Biochemist: The target is a MobA-like NTP transferase domain-containing protein from Flavobacteriaceae: MKTTAILILAAGEASRMGEIKQNLPYLETTLLGHAITQAKQTKAQHVYCVLGAQKEAIKAEIKQEVFFIINEAWEEGLGASIATGVKALRSKKYNHLLIMLGDQPLMTAAYLNKLIDKANEQPDTCVASGYKNKKGVPAIFPESYFDALEKLSGDQGAKALLNSDRSVIALNAEDLLQDIDTPEDYERLLKK

The starting antibody Fv, numbered sequentially along each chain, is: VH: EVQLVESGGGLVQPGGSLRLSCAASGFTFSDYYMNWVRQAPGKGLEWVGEIGLSTKSYTTHYAESVKGRFTISRDDSKNSLYLQMNSLKTEDTAVYYCARLLGYRIVNDGPTEFESPWGQGTTVTVSS VL: DIVMTQTPLSLSVTPGQPASISCKSSQSFLSPSRLMLFNWVLQKPGQSPQRLIYETSNRLSGVPDRFSGSGSGTDFTLKISRVEAEDVGVYYCMQSVKGYTFGQGTKLEIK

In silico complex, binder last:
């Protein structure tokens, strides 16, 4: 059995929201609290959340048992958050790392477990979420990718790594990848 | 190692005042909500209150039984938590524990293990 | 306020036999996020309290696997499959949904 950690990325500032996006109320918790709940319902051994912008206000709203990793360089972008997360986890010796966003509220534990199951079947292969011929997060990475992930910088996420390797397996994510970036996005979420 | 050490307990008359302290070590104190919990002789645990972080302006919440009489404060530069108890009643007789009840942990370069540390307690006796 | 009601308040068990402690909440824990805010705490004789179970069913590090937690809605249970002498103490359920509330405690003793 391969060990998997989940890394939830929530370090960015949502300037277009006018509020702390991670703390928006959703399903008896917050937007981030819901993402944590879904991740903790998976087969993964541990769940980690990367914080940066407004980290104290976000921590104050999370009551679940979760591990936080602080990215003080969050202004550098998504790549810095991934790199900080991987750096903190290297000594903990996970075989796989599942990277996901904290602002995709339609994501489910059932779908995340499909990624984990496929990675367990093919343990040296990345498994990504597919949408319109592109590969992205949530995605699960084997140890052979940890060096590359730790070297990410700037605002580039893992997308370039996933789309440059033809051996990466993509699972159909359908409508699960909806991000919340604006008040209109949040209003649409609440109408469901 | 994570430690919480309470002090300041003692004997006090009804209507009196007492200030408890809790010294924290082994973790970044300013990152965590802190709590007071008490236990009357031969009785169960009773939550007293909590205090939040500097970025939340040290917002406090209290159990109804102590609201208006007790004040929780903290000094992050001294890694210290305080409980100011005024208008004490005989019902406030208890062992008072300093505790970290929220389970999250910042793990950038530390162990991956949930902790919920409690101190050893300090005894407050309110009697004539 | 959320009220937590434990039964029994006292339990006397022969070593090696099972034990079961119930806790009822005055408010429901129907959602997965609320179930993550239910805990069991153990206070051994002469010691400070320590958390035993978090998120309804997860054991903290160092807690033997003979301890198990379960529940949903308003009803929660802590089970010990085979009681040992070191298990004596007072067991409390605790919620952290709104403030913190403890049950009355269940004293476990060895016959």
């Amino acid at each position: 059995m391969k060990t998997t950690a989940i890394l939830i990325l929530a370090a960015g500032e949502a300037s277009r929201m006018g509020e702390i996006k991670q703390n928006l109320p959703y399903l008896e918790t917050t937007l981030l609290g819901h993402a944590i709940t879904q991740a903790k319902q998976t087969k993964a051994q541990h769940v980690y959340c990367v914080l940066g912008a407004q980290k104290e206000a976000i921590k104050a709203e999370i009551k679940q048992e979760v591990f936080f990793i602080i990215n003080e360089a969050w202004e550098e972008g998504l790549g810095a958050s991934i790199a900080t997360g991987v750096k903190a986890l290297r000594s903990k010796k996970y075989n796989h790392l599942l990277i996901m966003l904290g602002d995709q509220p339609l994501m489910t534990a059932a779908y995340l477990n499909k990624l984990i199951d496929k990675a367990n079947e093919q343990p040296d292969t990345c498994v990504a979420s597919g949408y319109k011929n592109k590969k992205g997060v949530p995605a699960i990475f084997p140890e052979s990718y940890f060096d590359a992930l730790e070297k990410l910088s700037g605002d580039q996420g893992a997308k370039a790594l996933l789309n440059s390797d033809r051996s990466v397996i993509a699972l159909n994510a359908e409508d699960l990848l909806q991000d919340i970036d604006t008040p209109e996005d949040y209003e649409r979420l609440l109408k469901k | 190692e994570v430690q919480l050490v309470e002090s300041g307990g003692g004997l006090v008359q009804p209507g009196g005042s007492l200030r408890l302290s809790c010294a924290a070590s082994g973790f970044t104190f300013s990152d965590y909500y802190m709590n007071w919990v008490r236990q009357a002789p031969g009785k169960g645990l009773e939550w007293v209150g909590e205090i939040g972080l500097s970025t939340k302006s040290y917002t406090t919440h209290y159990a109804e039984s102590v609201k208006g009489r007790f004040t929780i404060s903290r000094d992050d530069s001294k890694n210290s938590l305080y409980l100011q108890m005024n208008s004490l009643k005989t019902e406030d007789t208890a062992v008072y524990y300093c505790a970290r009840l929220l389970g999250y942990r910042i793990v950038n370069d530390g162990p991956t293990e949930f902790e919920s540390p409690w101190g050893q307690g300090t005894t407050v006796t309110v009697s004539s | 306020d959320i009220v937590m009601t434990q039964t029994p308040l006292s339990l006397s068990v022969t070593p090696g036999q099972p034990a079961s402690i119930s806790c009822k909440s005055s408010q429901s824990f129907l959602s997965p996020s609320r179930l993550m805010l239910f805990n069991w705490v153990l206070q051994k004789p002469g010691q400070s309290p320590q958390r035993l179970i978090y998120e309804t069913s997860n054991r903290l590090s160092g807690v033997p696997d003979r301890f198990s937690g379960s529940g949903s809605g308003t009803d929660f249970t802590l089970k010990i499959s085979r009681v040992e002498a070191e298990d004596v103490g007072v067991y409390y359920c605790m919620q952290s949904v709104k403030g913190y509330t403890f049950g009355q405690g269940t004293k476990l003793e060895i016959k």

Structural biologist: All structures and binding effects here are computed, not measured, and may be mistaken.

Biochemist: What comes of swapping VH Ile106 to Glu and VL Met36 to Thr?

Structural biologist: A large predicted loss. Originally, VH Ile106 meets target Ile70, and VL Met36 lies against target Thr37, Lys40 and Gln64. The variant can't be placed reliably, so lost hydrophobic contact is only a plausible cause.

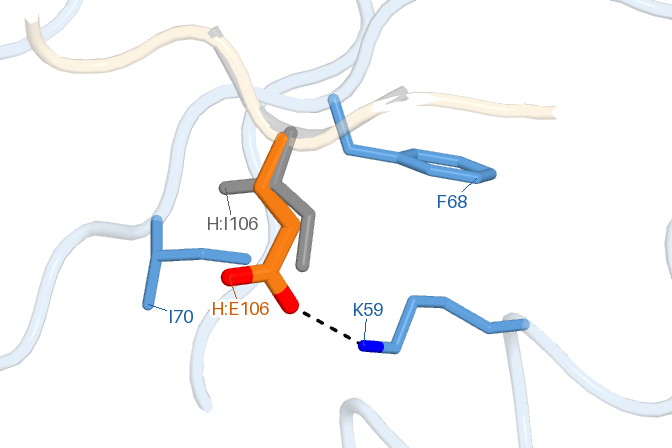
VH Ile106 to Glu near target Lys59, Phe68 and Ile70, with the old side chain gray, the new orange and the target blue. Each close-up shows one of several predicted models, with close polar atoms joined by dashes; the discussion ignores those that don't recur across predictions.

Biochemist: And VH Asp31 to Gln with VL Arg34 to Lys?

Structural biologist: That ranks far worse. Salt bridges disappear between VH 31 and target Lys59, and between VL 34 and target Glu28, although the lysine keeps its charge and stays in contact. VH Thr112 also leaves target His46 and Tyr48.

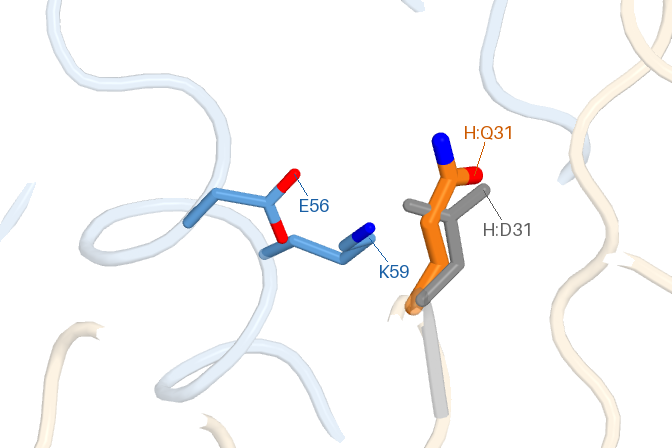
VH Asp31 to Gln beside target Glu56 and Lys59.

Biochemist: What about VH Arg105 to Phe and VL Glu55 to Lys?

Structural biologist: Computed binding drops sharply. The VH Arg105 backbone originally pairs with target Val66 and Phe68, while VL Glu55 forms a salt bridge with target Lys40. A lysine there might repel instead, but the new arrangement is uncertain.

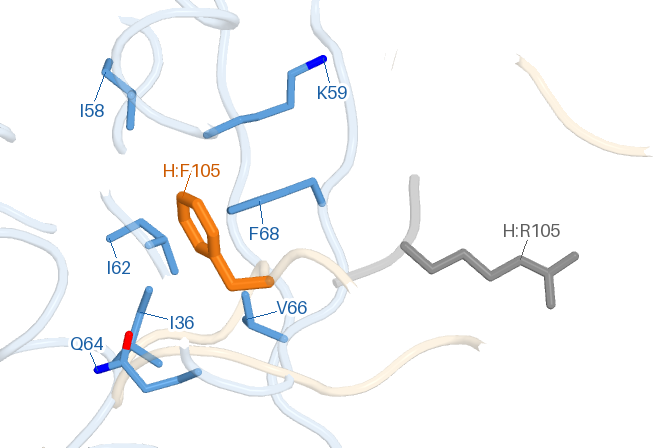
VH Arg105 to Phe, overlaid on the earlier pose, near target Val66 and Phe68.

Biochemist: How does VH Pro111 to Glu with VL Pro32 to Thr fare?

Structural biologist: It ranks worse. VH 111 stays peripheral, and VL Thr32 keeps target Gln41 while adding Thr37. Nearby CDR-H3 contacts shift, and VH Gly110 loses its hydrogen bond to target Lys92, so the VH proline may help shape that loop.

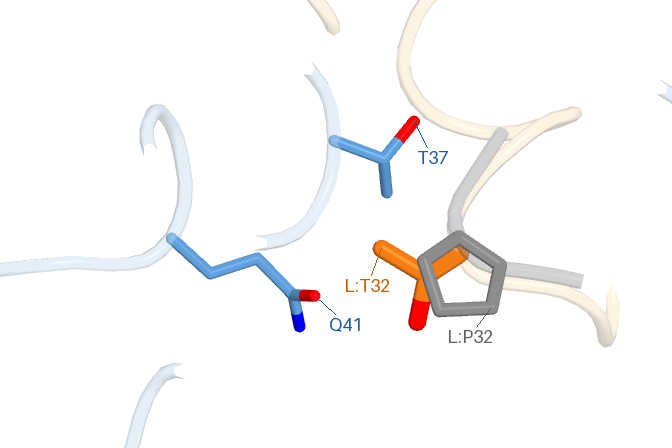
VL Pro32 to Thr beside target Thr37 and Gln41.

Biochemist: Take VH Leu53 to Val and VH Gly103 to Phe.

Structural biologist: The predicted loss is large. Beforehand, VH Leu53 only grazes target Glu56 and Lys59, and VH Gly103 grazes target Glu65. A ring may not fit where glycine sits, though there is no dependable model to show it.

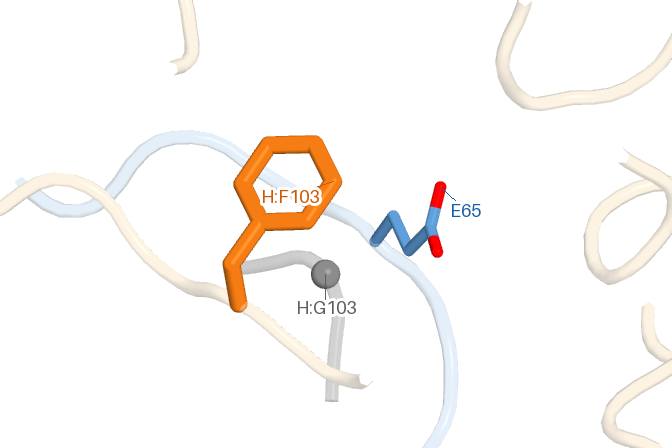
VH Gly103 to Phe near target Glu65.

Biochemist: And VL Ser33 to Tyr with VL Leu37 to Phe?

Structural biologist: That ranks better and becomes the current lead. In CDR-L1, VL 33 trades a hydrogen bond to target Thr37 for contact with target Glu28, Thr29 and Gln64. VL Phe37 keeps target Lys63 and adds Gln64. The broad rings probably cover this polar surface more fully, though their contributions can't be separated.

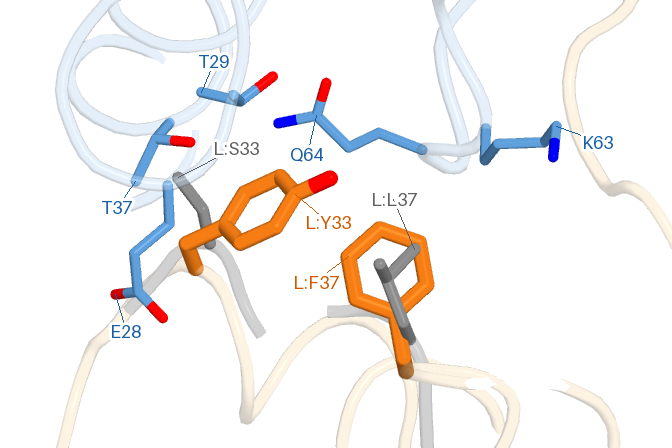
VL Ser33 to Tyr and Leu37 to Phe among target Glu28, Thr29, Thr37, Lys63 and Gln64.

Biochemist: On that lead, what do VH Thr55 to Val and VH Tyr104 to Thr do?

Structural biologist: Computed binding goes up, and both swaps join the current lead. VH Val55 gives up a hydrogen bond to target Glu56 but rests against it and Ala57. VH Thr104 loses tyrosine's contact with target Lys59, keeps Val66 and Phe68, and hydrogen bonds with target Gln64, Glu65 and Val66. A short hydroxyl side chain may suit this exposed backbone, even though VH Arg105 loses its bond to target Val66.

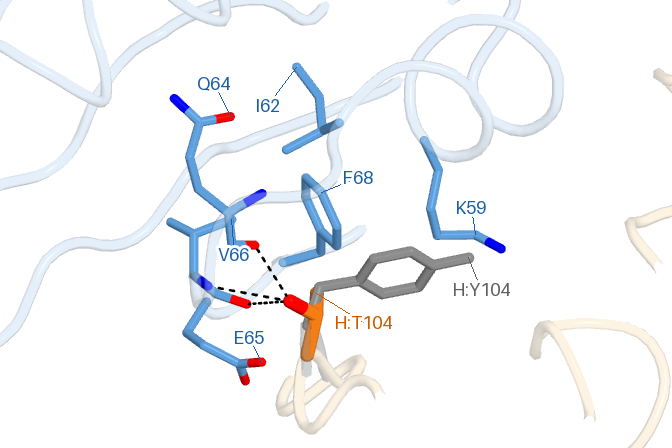
VH Tyr104 to Thr with target Lys59, Gln64, Glu65, Val66 and Phe68.

Biochemist: What follows from VH Thr112 to Pro and VL Arg34 to Leu?

Structural biologist: The ranking is about level, so neither is kept. Proline retains target His46, Phe67 and Lys92 but loses Tyr48, and leucine forfeits the salt bridge to target Glu28. The contacts don't explain why this costs so little.

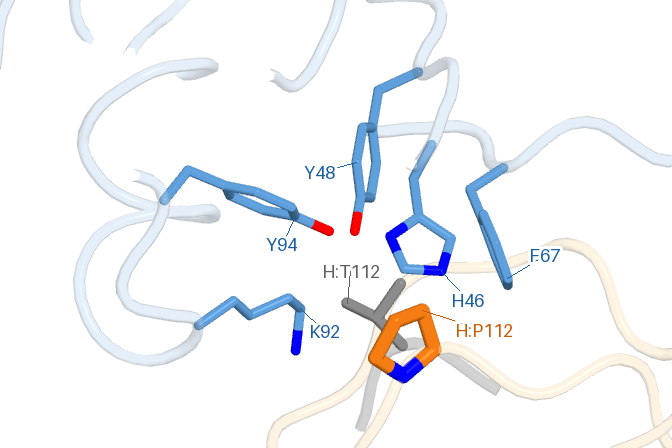
VH Thr112 to Pro among target His46, Tyr48, Phe67 and Lys92.

Biochemist: How about VL Tyr33 to Asp and VL Phe37 to Leu?

Structural biologist: That design ranks far worse than the current lead. Aspartate gains hydrogen bonds to target His34 and Thr37, but both positions lose target Gln64. Removing the rings and putting an acid beside target Glu28 may both hurt.

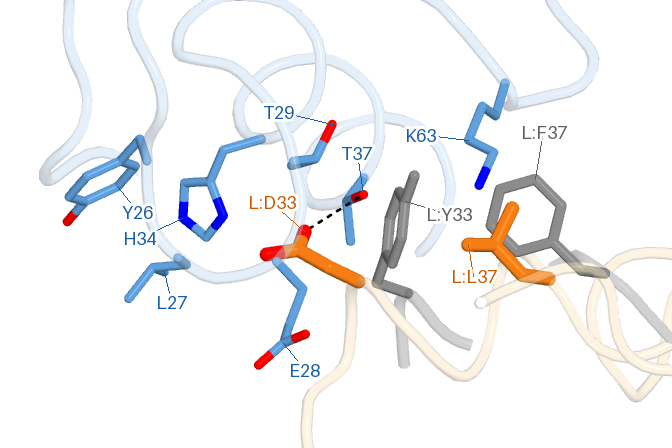
VL Tyr33 to Asp and Phe37 to Leu near target Glu28, His34, Thr37 and Lys63.

Biochemist: And VH Leu53 to Phe with VH Val55 to Arg?

Structural biologist: A predicted loss. VH 53 still meets target Ala60, which the arginine now reaches as well as target Glu56 and Ala57. VH Tyr33 loses its hold on that alanine, perhaps displaced by the added bulk.

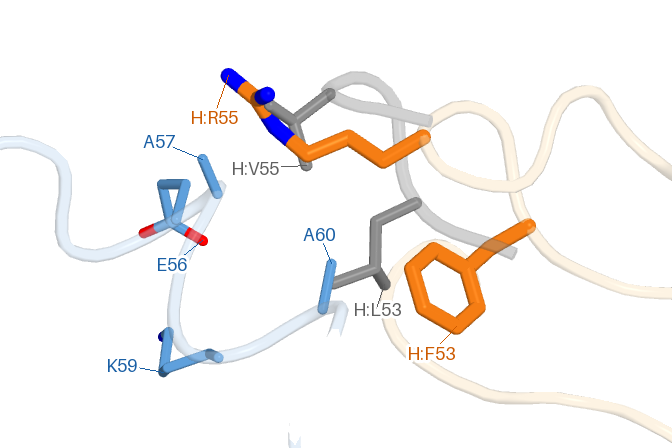
VH Val55 to Arg and Leu53 to Phe beside target Glu56, Ala57 and Ala60.

Biochemist: What happens with VH Phe114 to Asn and VL Tyr33 to Glu?

Structural biologist: Computed binding falls steeply. VH Phe114 covers target Glu65, Val66 and Phe67, whereas asparagine finds no lasting partner. VL Glu33 bonds to target His34 but leaves Glu28 and Gln64. New polar contacts again seem a poor exchange for aromatic ones.

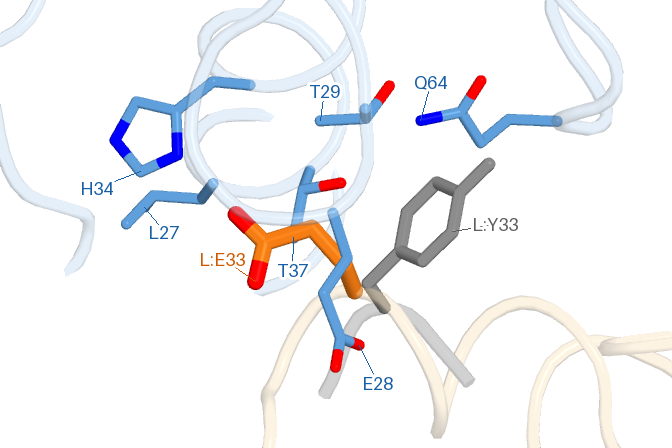
VL Tyr33 to Glu near target Glu28, Thr29, His34 and Gln64.

Biochemist: Consider VH Asp31 to Asn and VH Lys56 to Arg.

Structural biologist: It ranks worse. Arginine preserves lysine's contact with target Ala60 and salt bridge to Glu61. Asparagine hydrogen bonds to target Lys59 but can't pair charges with it, which is the likelier cost.

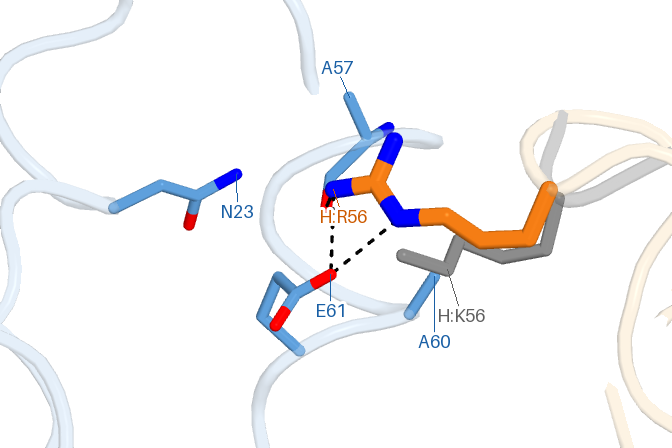
VH Lys56 to Arg beside target Ala60 and Glu61.

Biochemist: What about VH Leu53 to Phe with VL Met36 to Lys?

Structural biologist: That brings a large predicted loss. VH 53 stays on target Ala60, but VH Asp31 loses its salt bridge. VL Lys36 lets go of target Thr37 and Gln64 and touches only target Lys40, a like charge that probably suits neutral methionine better.

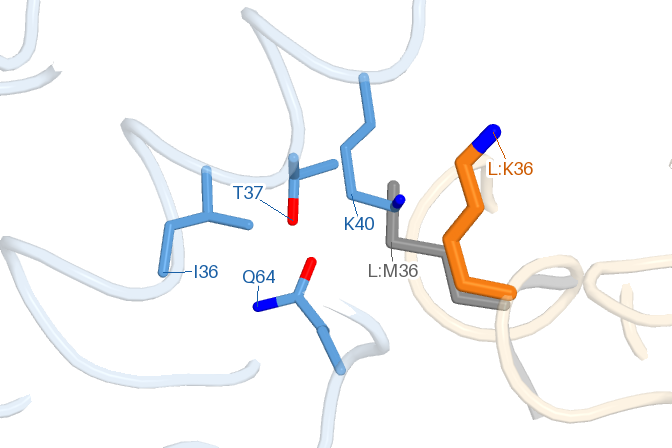
VL Met36 to Lys among target Thr37, Lys40 and Gln64.

Biochemist: And VH Tyr33 to Arg with VH Glu113 to Ala?

Structural biologist: Computed binding goes down. Arginine keeps the hydrogen bond to target Ala60 without the ring's snug fit, and VH 113 loses a faint contact with target Phe67. VH Thr104 also loses its bonds to target Gln64 and Val66, which may contribute.

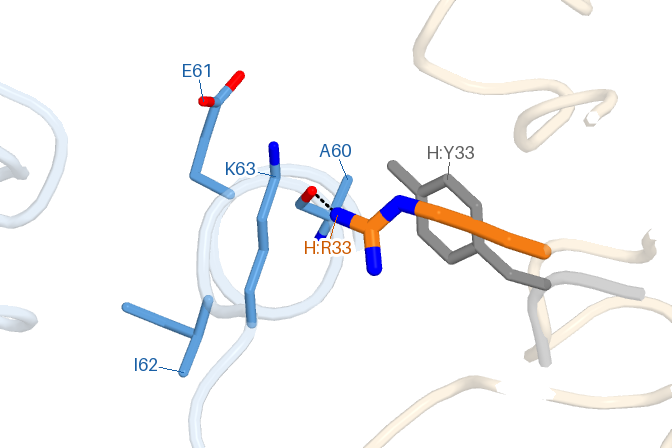
VH Tyr33 to Arg near target Ala60, Glu61 and Lys63.

Biochemist: How do VH Gly103 to Thr and VH Glu113 to Asp compare?

Structural biologist: They rank far worse. Neither new residue holds the target steadily, so glycine's backbone bond to target Glu65 is gone. VH Asp31 loses its salt bridge too, suggesting a disturbance that spreads beyond CDR-H3.

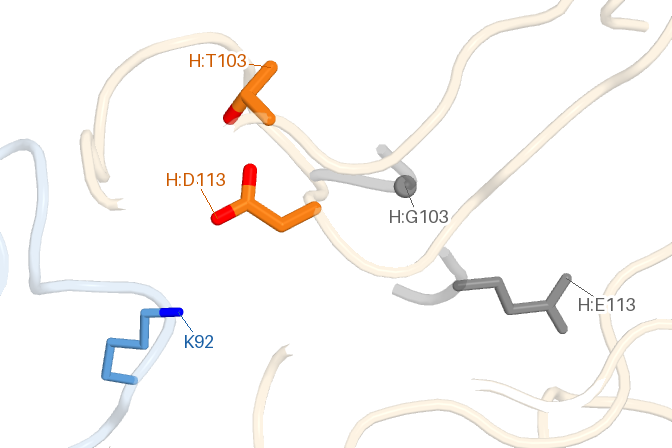
VH Gly103 to Thr and Glu113 to Asp with target Lys92, the old binder overlaid on the new pose.

Biochemist: And VH Leu53 to Phe with VH Gly103 to Ala?

Structural biologist: Another large predicted loss. VH 53 still touches target Ala60, while alanine merely brushes target Glu65, without the hydrogen bond. Even a methyl may be too much here, although every design with VH Phe53 also loses ground.

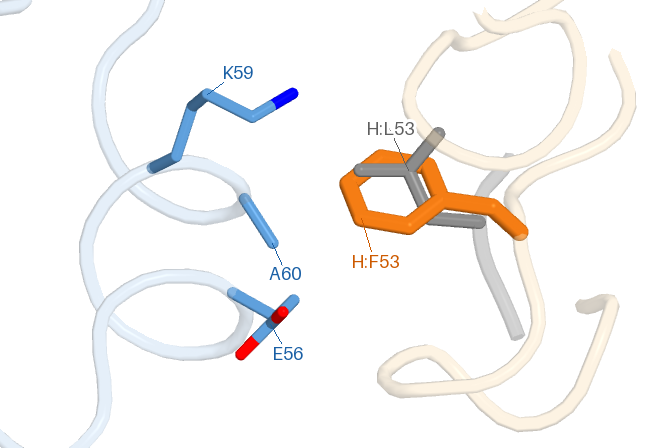
VH Leu53 to Phe beside target Glu56, Lys59 and Ala60.

Biochemist: What of VH Val55 to Thr and VL Phe37 to Leu?

Structural biologist: Restoring those starting residues ranks worse. Threonine meets target Glu56 and Ala57 as valine does, but leucine holds target Lys63 without Gln64. That hints that the ring matters, without isolating it.

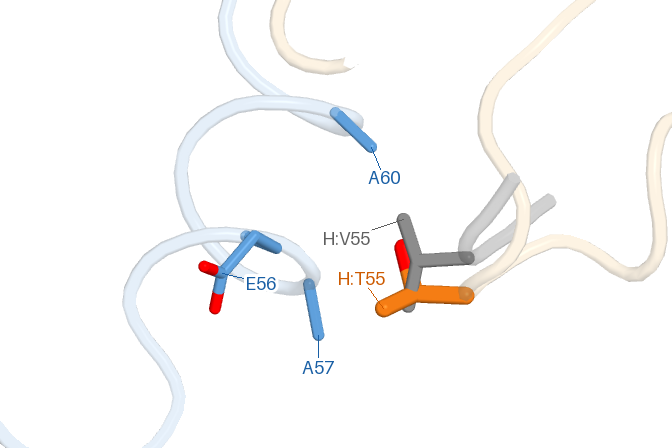
VH Val55 to Thr near target Glu56, Ala57 and Ala60.

Biochemist: Which design ranks best overall?

Structural biologist: The one carrying VL Ser33 to Tyr, VL Leu37 to Phe, VH Thr55 to Val and VH Tyr104 to Thr. It ranks far better than the start, with a confidently predicted interface.

Its sequence is: VH: EVQLVESGGGLVQPGGSLRLSCAASGFTFSDYYMNWVRQAPGKGLEWVGEIGLSVKSYTTHYAESVKGRFTISRDDSKNSLYLQMNSLKTEDTAVYYCARLLGTRIVNDGPTEFESPWGQGTTVTVSS VL: DIVMTQTPLSLSVTPGQPASISCKSSQSFLSPYRLMFFNWVLQKPGQSPQRLIYETSNRLSGVPDRFSGSGSGTDFTLKISRVEAEDVGVYYCMQSVKGYTFGQGTKLEIK

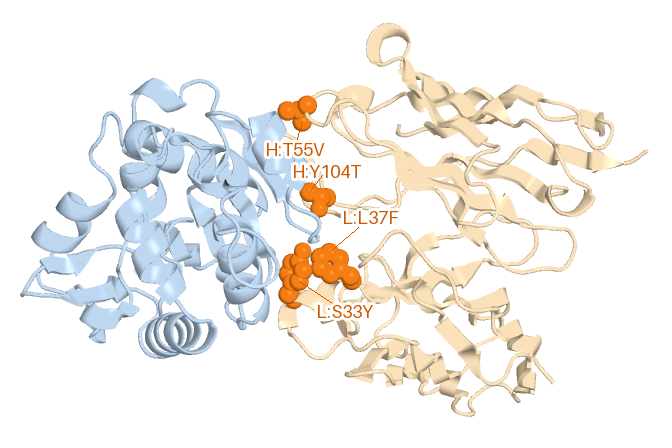
The whole final complex, with the target pale blue, the binder pale orange and changed side chains as orange spheres.

Biochemist: So what does this target want from a binder?

Structural biologist: The predictions favor a CDR-H3 that hydrogen bonds along target Gln64 to Ile70, with glycine at VH 103, a small hydroxyl side chain at VH 104, and hydrophobic residues at VH 106, 107 and 114. They favor aromatics at VL 33 and 37 and methionine at VL 36 around target Gln64, plus VH Tyr33 and compact VH Val55 against the target's Glu56 to Ala60 helix. Charges pair up through VH Asp31 with target Lys59, VH Lys56 with target Glu61, and VL Glu55 with target Lys40.

Since the swaps come in pairs, each preference is an inference. Still, the predictions argue against enlarging VH 103, adding bulk at VH 53, neutralizing VH 31, placing acids at VL 33 or VH 106, and pointing lysines at target Lys40.